The starting design is an 86-residue helical minibinder against an HTH luxR-type domain-containing protein from Prolixibacteraceae.

Target: MNSFEENNLFENIQQGDEKAFEKLFKLYYGYLCNFATKIIADDVAAEEIVQEFFVKFWERRADLKVETSLKNYLFRSVKNLCLNYIKHSNIKLLHAQKVIAESETNSFNNDYIEVDLAADIAKSIEELPEKRREIFRLSREEGLKYREIAEKLNISIKTVEAQMSLAIKSLRDKLKKYNTFIFYFFVSRTKNI

Starting binder: SEKEAELIFFSVVDLMIEEFKENGPDDSIEFVFKSLKVLKKLAKKFPKLSEYFSILKKPIYKVILEDSEEAVKELEETYNKIRDER

A model of the two together, with the target as the first chain:
Amino acid sequence: MNSFEENNLFENIQQGDEKAFEKLFKLYYGYLCNFATKIIADDVAAEEIVQEFFVKFWERRADLKVETSLKNYLFRSVKNLCLNYIKHSNIKLLHAQKVIAESETNSFNNDYIEVDLAADIAKSIEELPEKRREIFRLSREEGLKYREIAEKLNISIKTVEAQMSLAIKSLRDKLKKYNTFIFYFFVSRTKNI
Amino acid sequence: SEKEAELIFFSVVDLMIEEFKENGPDDSIEFVFKSLKVLKKLAKKFPKLSEYFSILKKPIYKVILEDSEEAVKELEETYNKIRDER
Repeated sequence: MNSFEENNLFENIQQGDEKAFEKLFKLYYGYLCNFATKIIADDVAAEEIVQEFFVKFWERRADLKVETSLKNYLFRSVKNLCLNYIKHSNIKLLHAQKVIAESETNSFNNDYIEVDLAADIAKSIEELPEKRREIFRLSREEGLKYREIAEKLNISIKTVEAQMSLAIKSLRDKLKKYNTFIFYFFVSRTKNI
Repeated sequence: SEKEAELIFFSVVDLMIEEFKENGPDDSIEFVFKSLKVLKKLAKKFPKLSEYFSILKKPIYKVILEDSEEAVKELEETYNKIRDER
């Protein structure tokens, strides 16, 4: 569904069009349930969260302001509900066990893993300036302490610290795509063919 | 190789900590869970990394659940101990 059709659908929903709401529900319910299950590792609770979200979405429809795409709003809202579920739950040990177990099952065939984060990190490290890359590898690959790096390269400890900070920030900047909700949704959608 | 796996493992932890400090766990949940999956995959292949992950797992989940500066600091201290004892 393109952006124009999405905006039109949302406007109809806000006006109380039940068929427009049903279309939205049918289009996204399965994707949102799969997404929520990956976060909370409990498909029953995930389904309940998504159902509750759609009930509240319909109830509040007239007052909603969606400044990004409707897709982004849906997935961000469900994510936040899942995280709130985790925060208010006294099942953090159970959550850790379920997250580990769920990542080993083929329930949804790793639908959310289409970009290899490990490969992108390796590439980003290779793209660091030569001096910064050397310092980073000595610390993280070879396990040298900052003083040992400073002595080996004949530089100050403060220079090692600054270079490590800059390296981590540079890697983070190059990997910002893993924080974008749109990218995740696009990849997940293409896997359902 | 084991050395390359350690590079990736520690780089992932570095990035998770930086992300927790800058945006908190809620705004970066996709990256956080992708990161945990990478750590777990490496831990399955390399016993040393399995040990590191078992130590880091609880502090990481504590940050996710509590979203506090104290939880992030505890994670950092645990991580620094692992690196210092390598």

Every structure and binding outcome here is predicted by modelling, not measured.

The binder's first helix lays Leu7, Ile8 and Leu15 across a hydrophobic target surface that includes Ile121, Ile125, Phe136 and Leu171. Its second helix meets the target's Leu117 and Tyr178, while Asp14 and the binder's C-terminal end gather around the target's Arg140.

## N23D + D27E

Binder Asn23, in helix 1, grazes the target's Arg172, and Asp27, in helix 2, has no lasting partner. Does N23D + D27E weaken or strengthen the grip?

Prediction: It strengthens it.

Asp23 forms a salt bridge with Arg172, while Glu27 only skims the target around Lys71. The new charge pair is a plausible reason. Both mutations are kept.

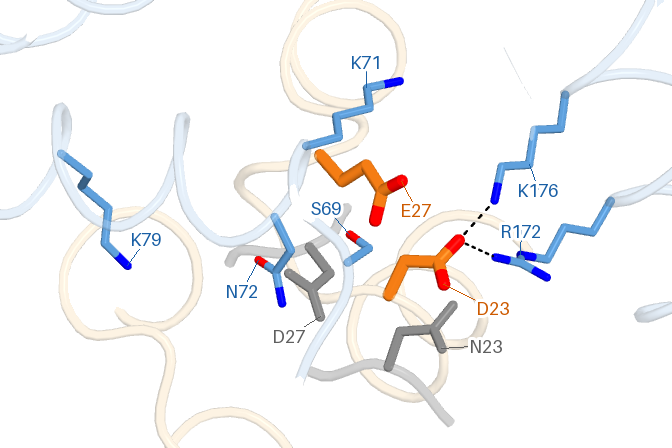
D27E and N23D near target Lys71, Asn72 and Arg172, with old side chains gray, new ones orange and target residues blue. Here and below, any dashes link polar atoms that lie close in one sampled model; the discussion ignores those that don't recur across predictions.

## S35L + K37G

In helix 2, Ser35 brushes the target's Leu117, and Lys37 pairs with its Glu114. How does S35L + K37G affect binding?

Prediction: Favourably, as binding improves.

Gly37 gives up the salt bridge, but Leu35 sits lightly against Leu117 and Ile121, and binder Leu15 and Phe31 gain the target's Leu175. Better hydrophobic packing may outweigh the loss. Both carry forward.

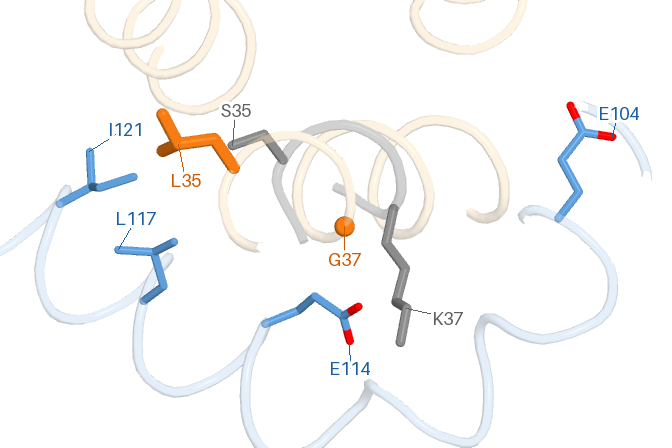
K37G and S35L near target Glu114, Leu117 and Ile121.

## E19S + F33T + K57E + Y61F

Binder Glu19 pairs with the target's Arg172, and Phe33 rests on its Phe35 and Lys38. Lys57 and Tyr61, in helix 3, lack steady partners. What happens with E19S + F33T + K57E + Y61F?

Prediction: Binding decreases.

Thr33 keeps the same neighbours, and Glu57 and Phe61 reach the target's Ile100. However, Ser19 drops the salt bridge, and binder Phe31 and Lys34 lose the target's Tyr178, which may cost more. The set is discarded.

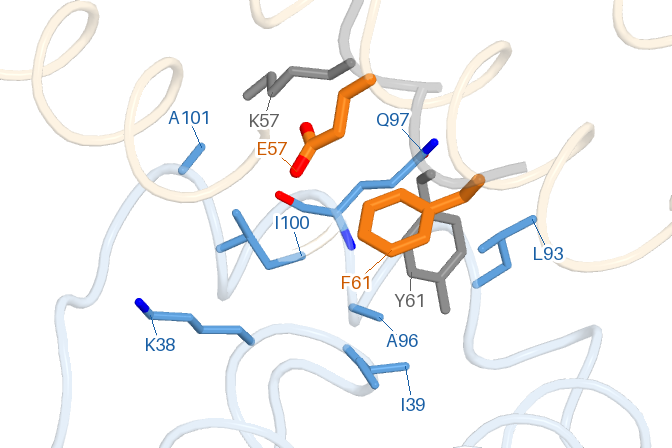
Y61F and K57E near target Gln97, Ile100 and Ala101.

## E19S + K41M

Glu19 still pairs with the target's Arg172, while Lys41, in helix 2, skirts its Asp111, Glu114 and Val115. With E19S + K41M, is binding tightened or loosened?

Prediction: Tightened, by the look of it.

Met41 settles against Glu114 and Val115, where an uncharged, flexible chain may fit better. Losing the Glu19 salt bridge is evidently tolerable here. Both join the best design so far.

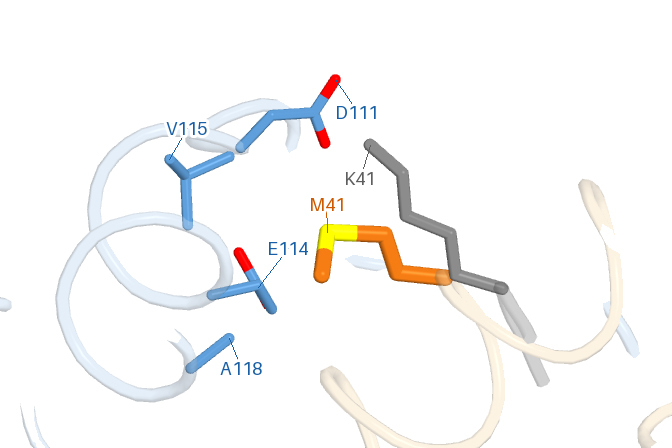
K41M near target Asp111, Glu114 and Val115.

## M41E + R83D

Met41 lies on the target's Glu114 and Val115, and Arg83, in helix 4, sits against the like-charged target Arg140. Does M41E + R83D strengthen or weaken the grip?

Prediction: It weakens it.

Asp83 gains a salt bridge with Arg140, but Glu41 loses steady contact, perhaps repelled by Glu114. Neither is kept.

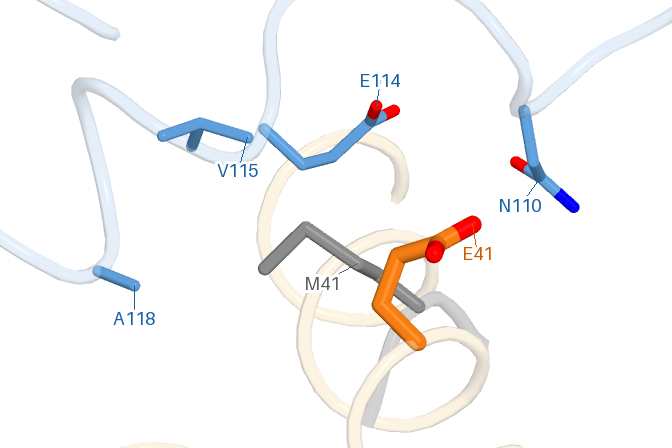
M41E near target Glu114 and Val115.

## S11D + E30S

Ser11, in helix 1, touches the target's Phe136. Glu30, in helix 2, pairs with its Lys71 and hydrogen-bonds to its Phe181 backbone. What is the effect of S11D + E30S?

Prediction: Very unfavourable, as binding suffers greatly.

No reliable binding arrangement emerges. Burying a charge against Phe136 could be responsible, as could removing Glu30's polar contacts. Both are dropped.

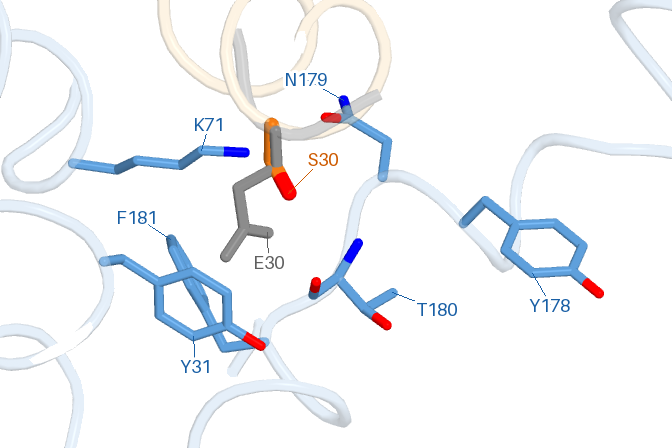
E30S laid onto the earlier design's pose, near target Lys71 and Phe181.

## E27M + E30D

Binder Glu27 now hydrogen-bonds to the target's Asn72 and, through its own backbone, to Asn179. Glu30 holds the target's Lys71 and Phe181. What happens with E27M + E30D?

Prediction: Binding decreases.

The binder shifts, both new residues make only glancing contact, and Leu15 loses the target's Ile121 and Leu171. Aspartate keeps the charge but may lack the reach, and methionine cannot replace the side-chain hydrogen bond. Neither stays.

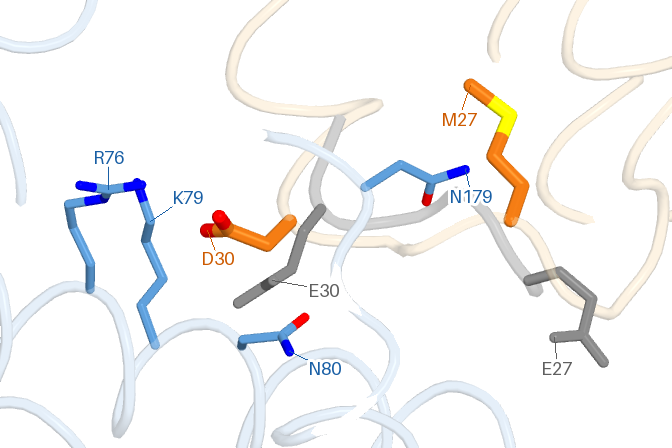
E30D and E27M near target Lys79, Asn80 and Asn179, with the old binder laid onto the new pose.

## L35E + R86A

Leu35 lightly contacts the target's Leu117 and Ile121. The binder's last residue, Arg86, hydrogen-bonds to the target backbone at Arg140 and Glu141. Does L35E + R86A tighten or loosen binding?

Prediction: Much loosened, it seems.

The model cannot place the binder with confidence. Glutamate probably suits that oily patch poorly, and alanine cannot supply arginine's hydrogen bonds. Both are discarded.

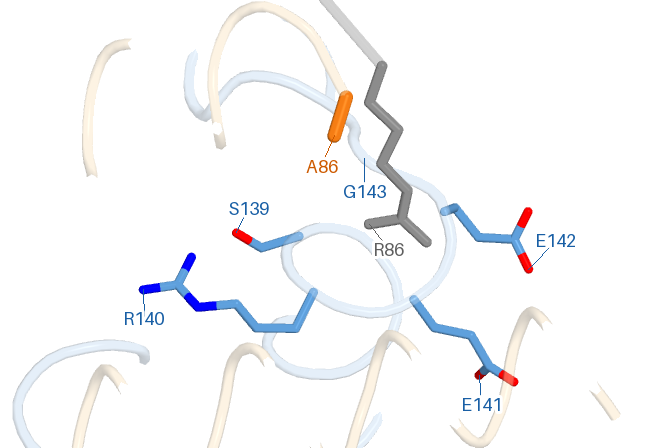
R86A near target Arg140 and Glu141.

## E18L + E22Q

In helix 1, Glu18 leans on the target's Ile168 and Arg172, and Glu22 also meets Arg172. Is the grip weaker or stronger with E18L + E22Q?

Prediction: Neither, as it is essentially unchanged.

Leu18 adds the target's Lys169, while Gln22 eases away from Arg172. Neither acid appears essential. The best design so far stands.

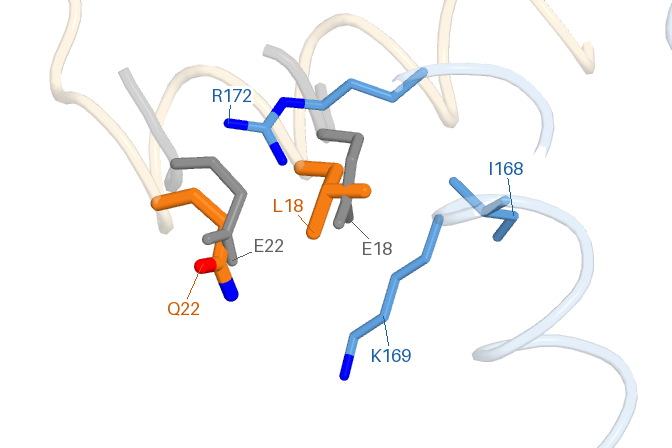
E18L and E22Q near target Ile168, Lys169 and Arg172.

## D26S + S28A

Early in helix 2, Asp26 pairs with the target's Lys79, and Ser28 grazes its Asn179. How does D26S + S28A affect binding?

Prediction: Neutral, with binding about the same.

Ser26 loses the salt bridge, suggesting that it contributes little, and Ala28 still grazes Asn179. Neither is adopted.

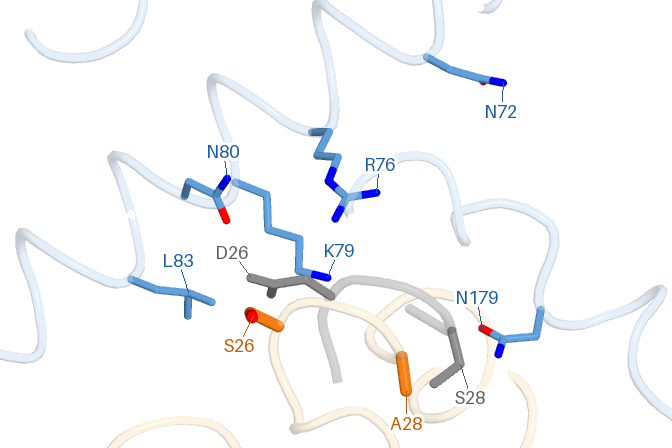
D26S and S28A near target Lys79 and Asn179.

## I29T + E30I

Binder Ile29 nestles against the target's Phe35 and Phe75, while Glu30 holds its Lys71 and Phe181. What happens with I29T + E30I?

Prediction: Binding falls sharply.

The binder repositions, Thr29 has no steady partner, and Ile30 meets Phe35 instead. Swapping the polar and hydrophobic roles of these neighbours probably unseats helix 2. Both are dropped.

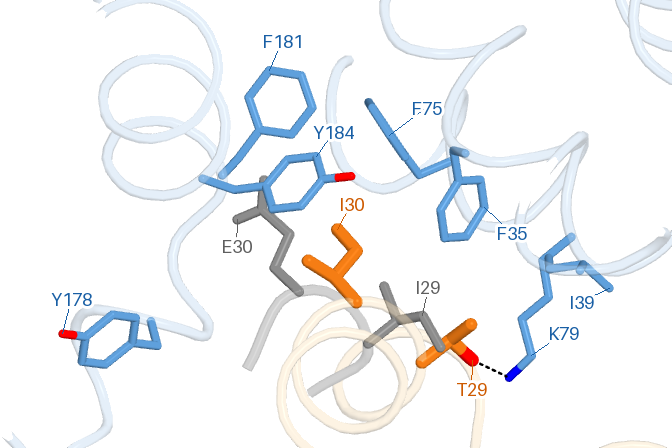
E30I and I29T near target Phe35, Phe75 and Phe181.

## E30V + G37R + K57E + Y61F

Glu30 has the same partners, and Gly37 skims the target's Glu114. Binder Lys57 and Tyr61 now rest on the target's Ala101, with Tyr61 also on Ile100. Does E30V + G37R + K57E + Y61F tighten or loosen binding?

Prediction: Loosened, apparently.

Arg37 pairs with Glu114, but the binder moves, Val30 makes only faint contacts, and helix 3 leaves Ile100 and Ala101. Those losses likely outweigh the salt bridge. None is kept.

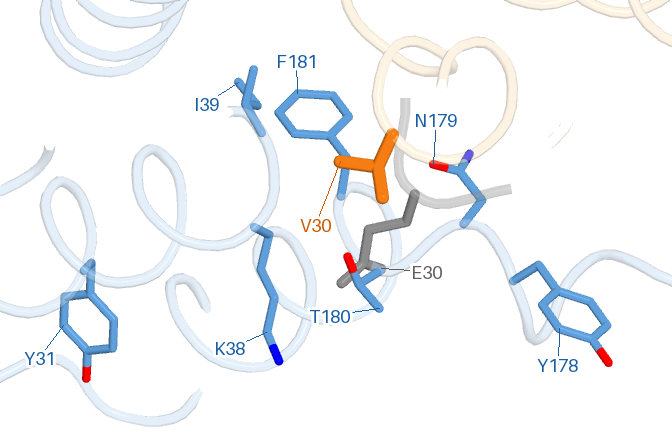
E30V near target Lys38, Tyr178 and Phe181.

## L7W + V38H

Binder Leu7 fits among the target's Ile125, Phe136, Arg140 and Glu141. Val38, in helix 2, lies on its Glu114 and Leu117. Does L7W + V38H weaken or strengthen the grip?

Prediction: It weakens it greatly.

No dependable complex appears. Tryptophan may overfill its site, and histidine may be too bulky or polar beside Leu117. Both are discarded.

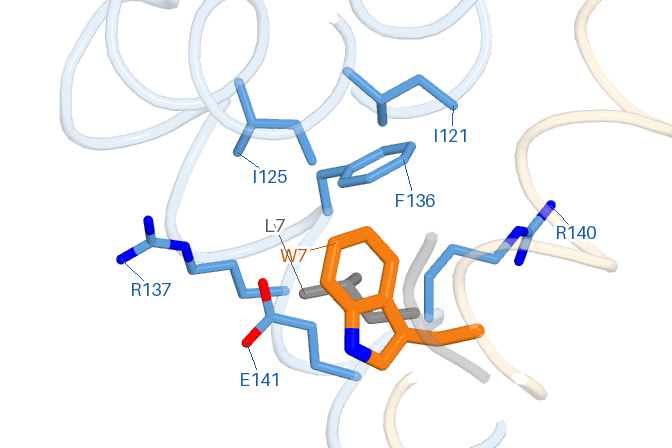
L7W near target Ile125, Phe136 and Arg140.

## F31Y + V38N

Binder Phe31 sits against the target's Leu175, Tyr178 and Asn179, and Val38 against its Glu114 and Leu117. What is the effect of F31Y + V38N?

Prediction: Strongly unfavourable for binding.

Tyr31 retains only Leu175. Asn38 still meets Leu117 and hydrogen-bonds to the target backbone, but added polarity at these largely hydrophobic sites probably costs more than it earns. Neither stays.

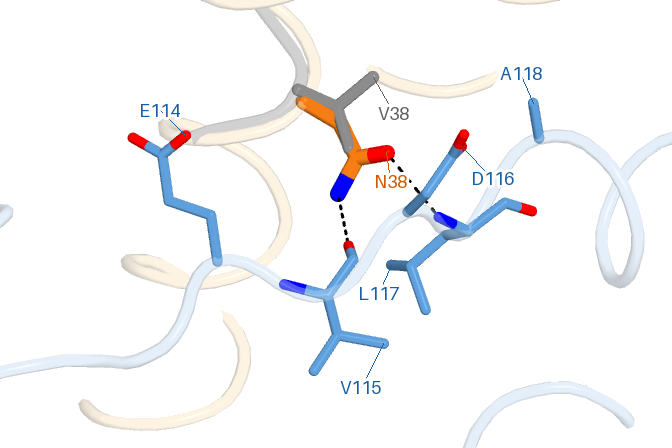
V38N near target Glu114, Val115 and Leu117.

## V12A + E18Y + K40R + K44S

Binder Val12 brushes the target's Ile121, and Glu18 leans on its Ile168 and Arg172. Lys40 and Lys44, in helix 2, have no steady partners. What happens with V12A + E18Y + K40R + K44S?

Prediction: Binding increases.

Tyr18 spans Ile168, Lys169 and Arg172, while the other new residues make little or no contact. Leucine reached the same partners without a gain, so the ring may matter, as may new packing of binder Leu15, Phe31 and Leu35. All four carry forward.

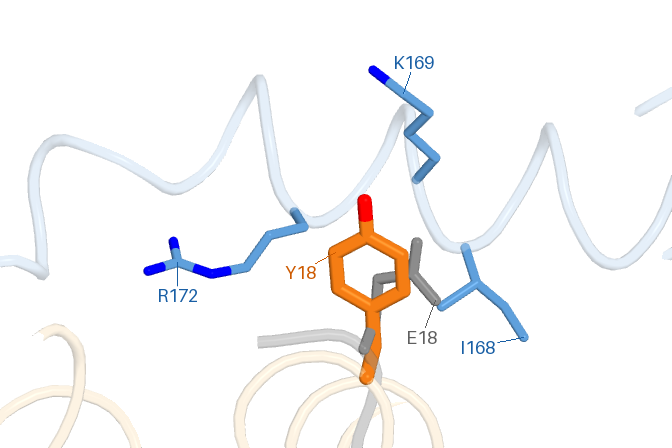
E18Y near target Ile168, Lys169 and Arg172.

## E30I + F31L + Y61F + L65E

Glu30 now pairs with the target's Lys38, and Phe31 meets its Arg172, Leu175 and Tyr178. In helix 3, Tyr61 rests on the target's Gln97 and Ile100, and Leu65 grazes its Leu93. With E30I + F31L + Y61F + L65E, is binding tightened or loosened?

Prediction: Loosened, by the look of it.

The binder shifts, taking Ile30 and Leu31 to the target's Asn179 and helix 3 toward its Asn34. The new hydrogen bonds there seem not to repay the lost salt bridge and aromatic packing. The set is dropped.

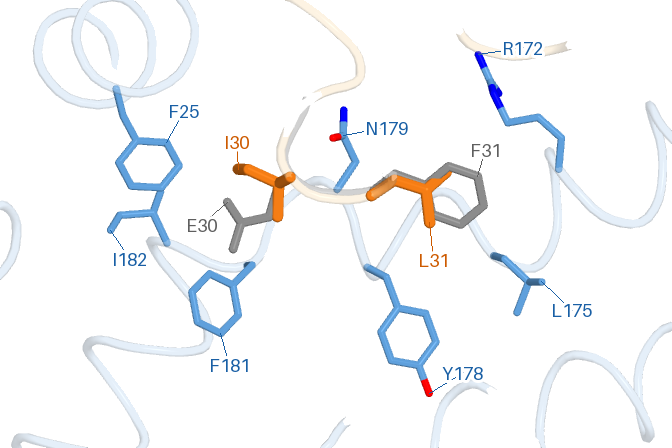
E30I and F31L near target Leu175, Tyr178 and Asn179, with the old binder laid onto the new pose.

## E27I + E30K + K34D + K57Y

Binder Glu27 and Lys57 only skim the target. Glu30 pairs with the target's Lys38, while Lys34 lies on its Ile113 and Tyr178 and hydrogen-bonds to the Tyr178 backbone. Does E27I + E30K + K34D + K57Y strengthen or weaken the grip?

Prediction: It weakens it greatly.

The binder moves, and Tyr57 finds the target's Leu93, but Ile27, Lys30 and Asp34 hold little. The charge reversals probably disrupt helix 2's contacts. None is kept.

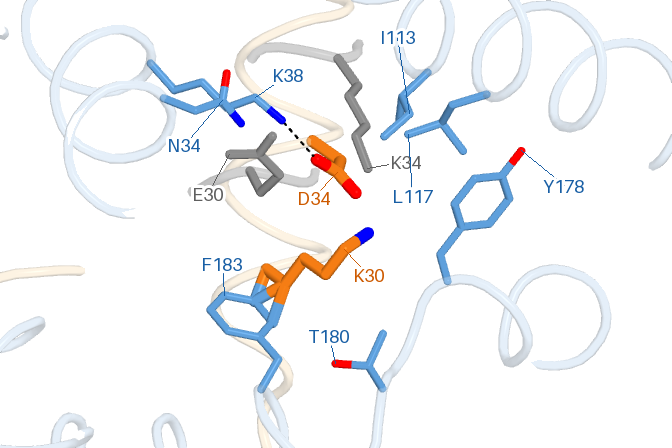
K34D and E30K near target Lys38, Ile113 and Tyr178.

## What this target wants

The best design overall carries V12A + E18Y + E19S + N23D + D27E + S35L + K37G + K40R + K41M + K44S. It has a confidently modelled interface and is predicted to bind far better than the start.

Final binder: SEKEAELIFFSAVDLMIYSFKEDGPDESIEFVFKLLGVLRMLASKFPKLSEYFSILKKPIYKVILEDSEEAVKELEETYNKIRDER

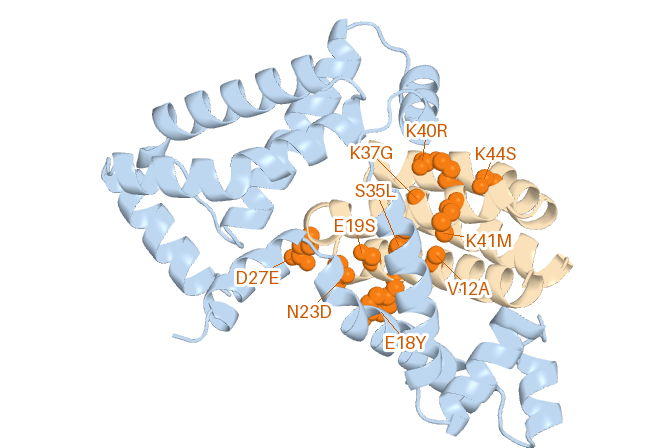
The final complex, with the target pale blue, the binder pale orange and side chains that differ from the start as orange spheres.

The predictions favour a hydrophobic core on the binder's first two helices: aliphatic side chains at 7, 8, 15, 35 and 38, phenylalanine at 31, isoleucine at 29 and methionine at 41. Small, uncharged Ser11 fits against the target's Phe136, and Tyr18 covers its Ile168.

Around that core, they favour binder Asp14 and Asp23 facing the target's Arg140 and Arg172, with Lys34 and Arg86 reaching the target backbone. Glutamate at 30 looks worth keeping, since every variant that replaces it fares worse, although it never changes alone.

The things to avoid appear to be charged or polar groups in the core, extra bulk at binder position 7, and salt bridges gained at the expense of packing. Because the mutations always come in groups, each of these preferences remains an inference.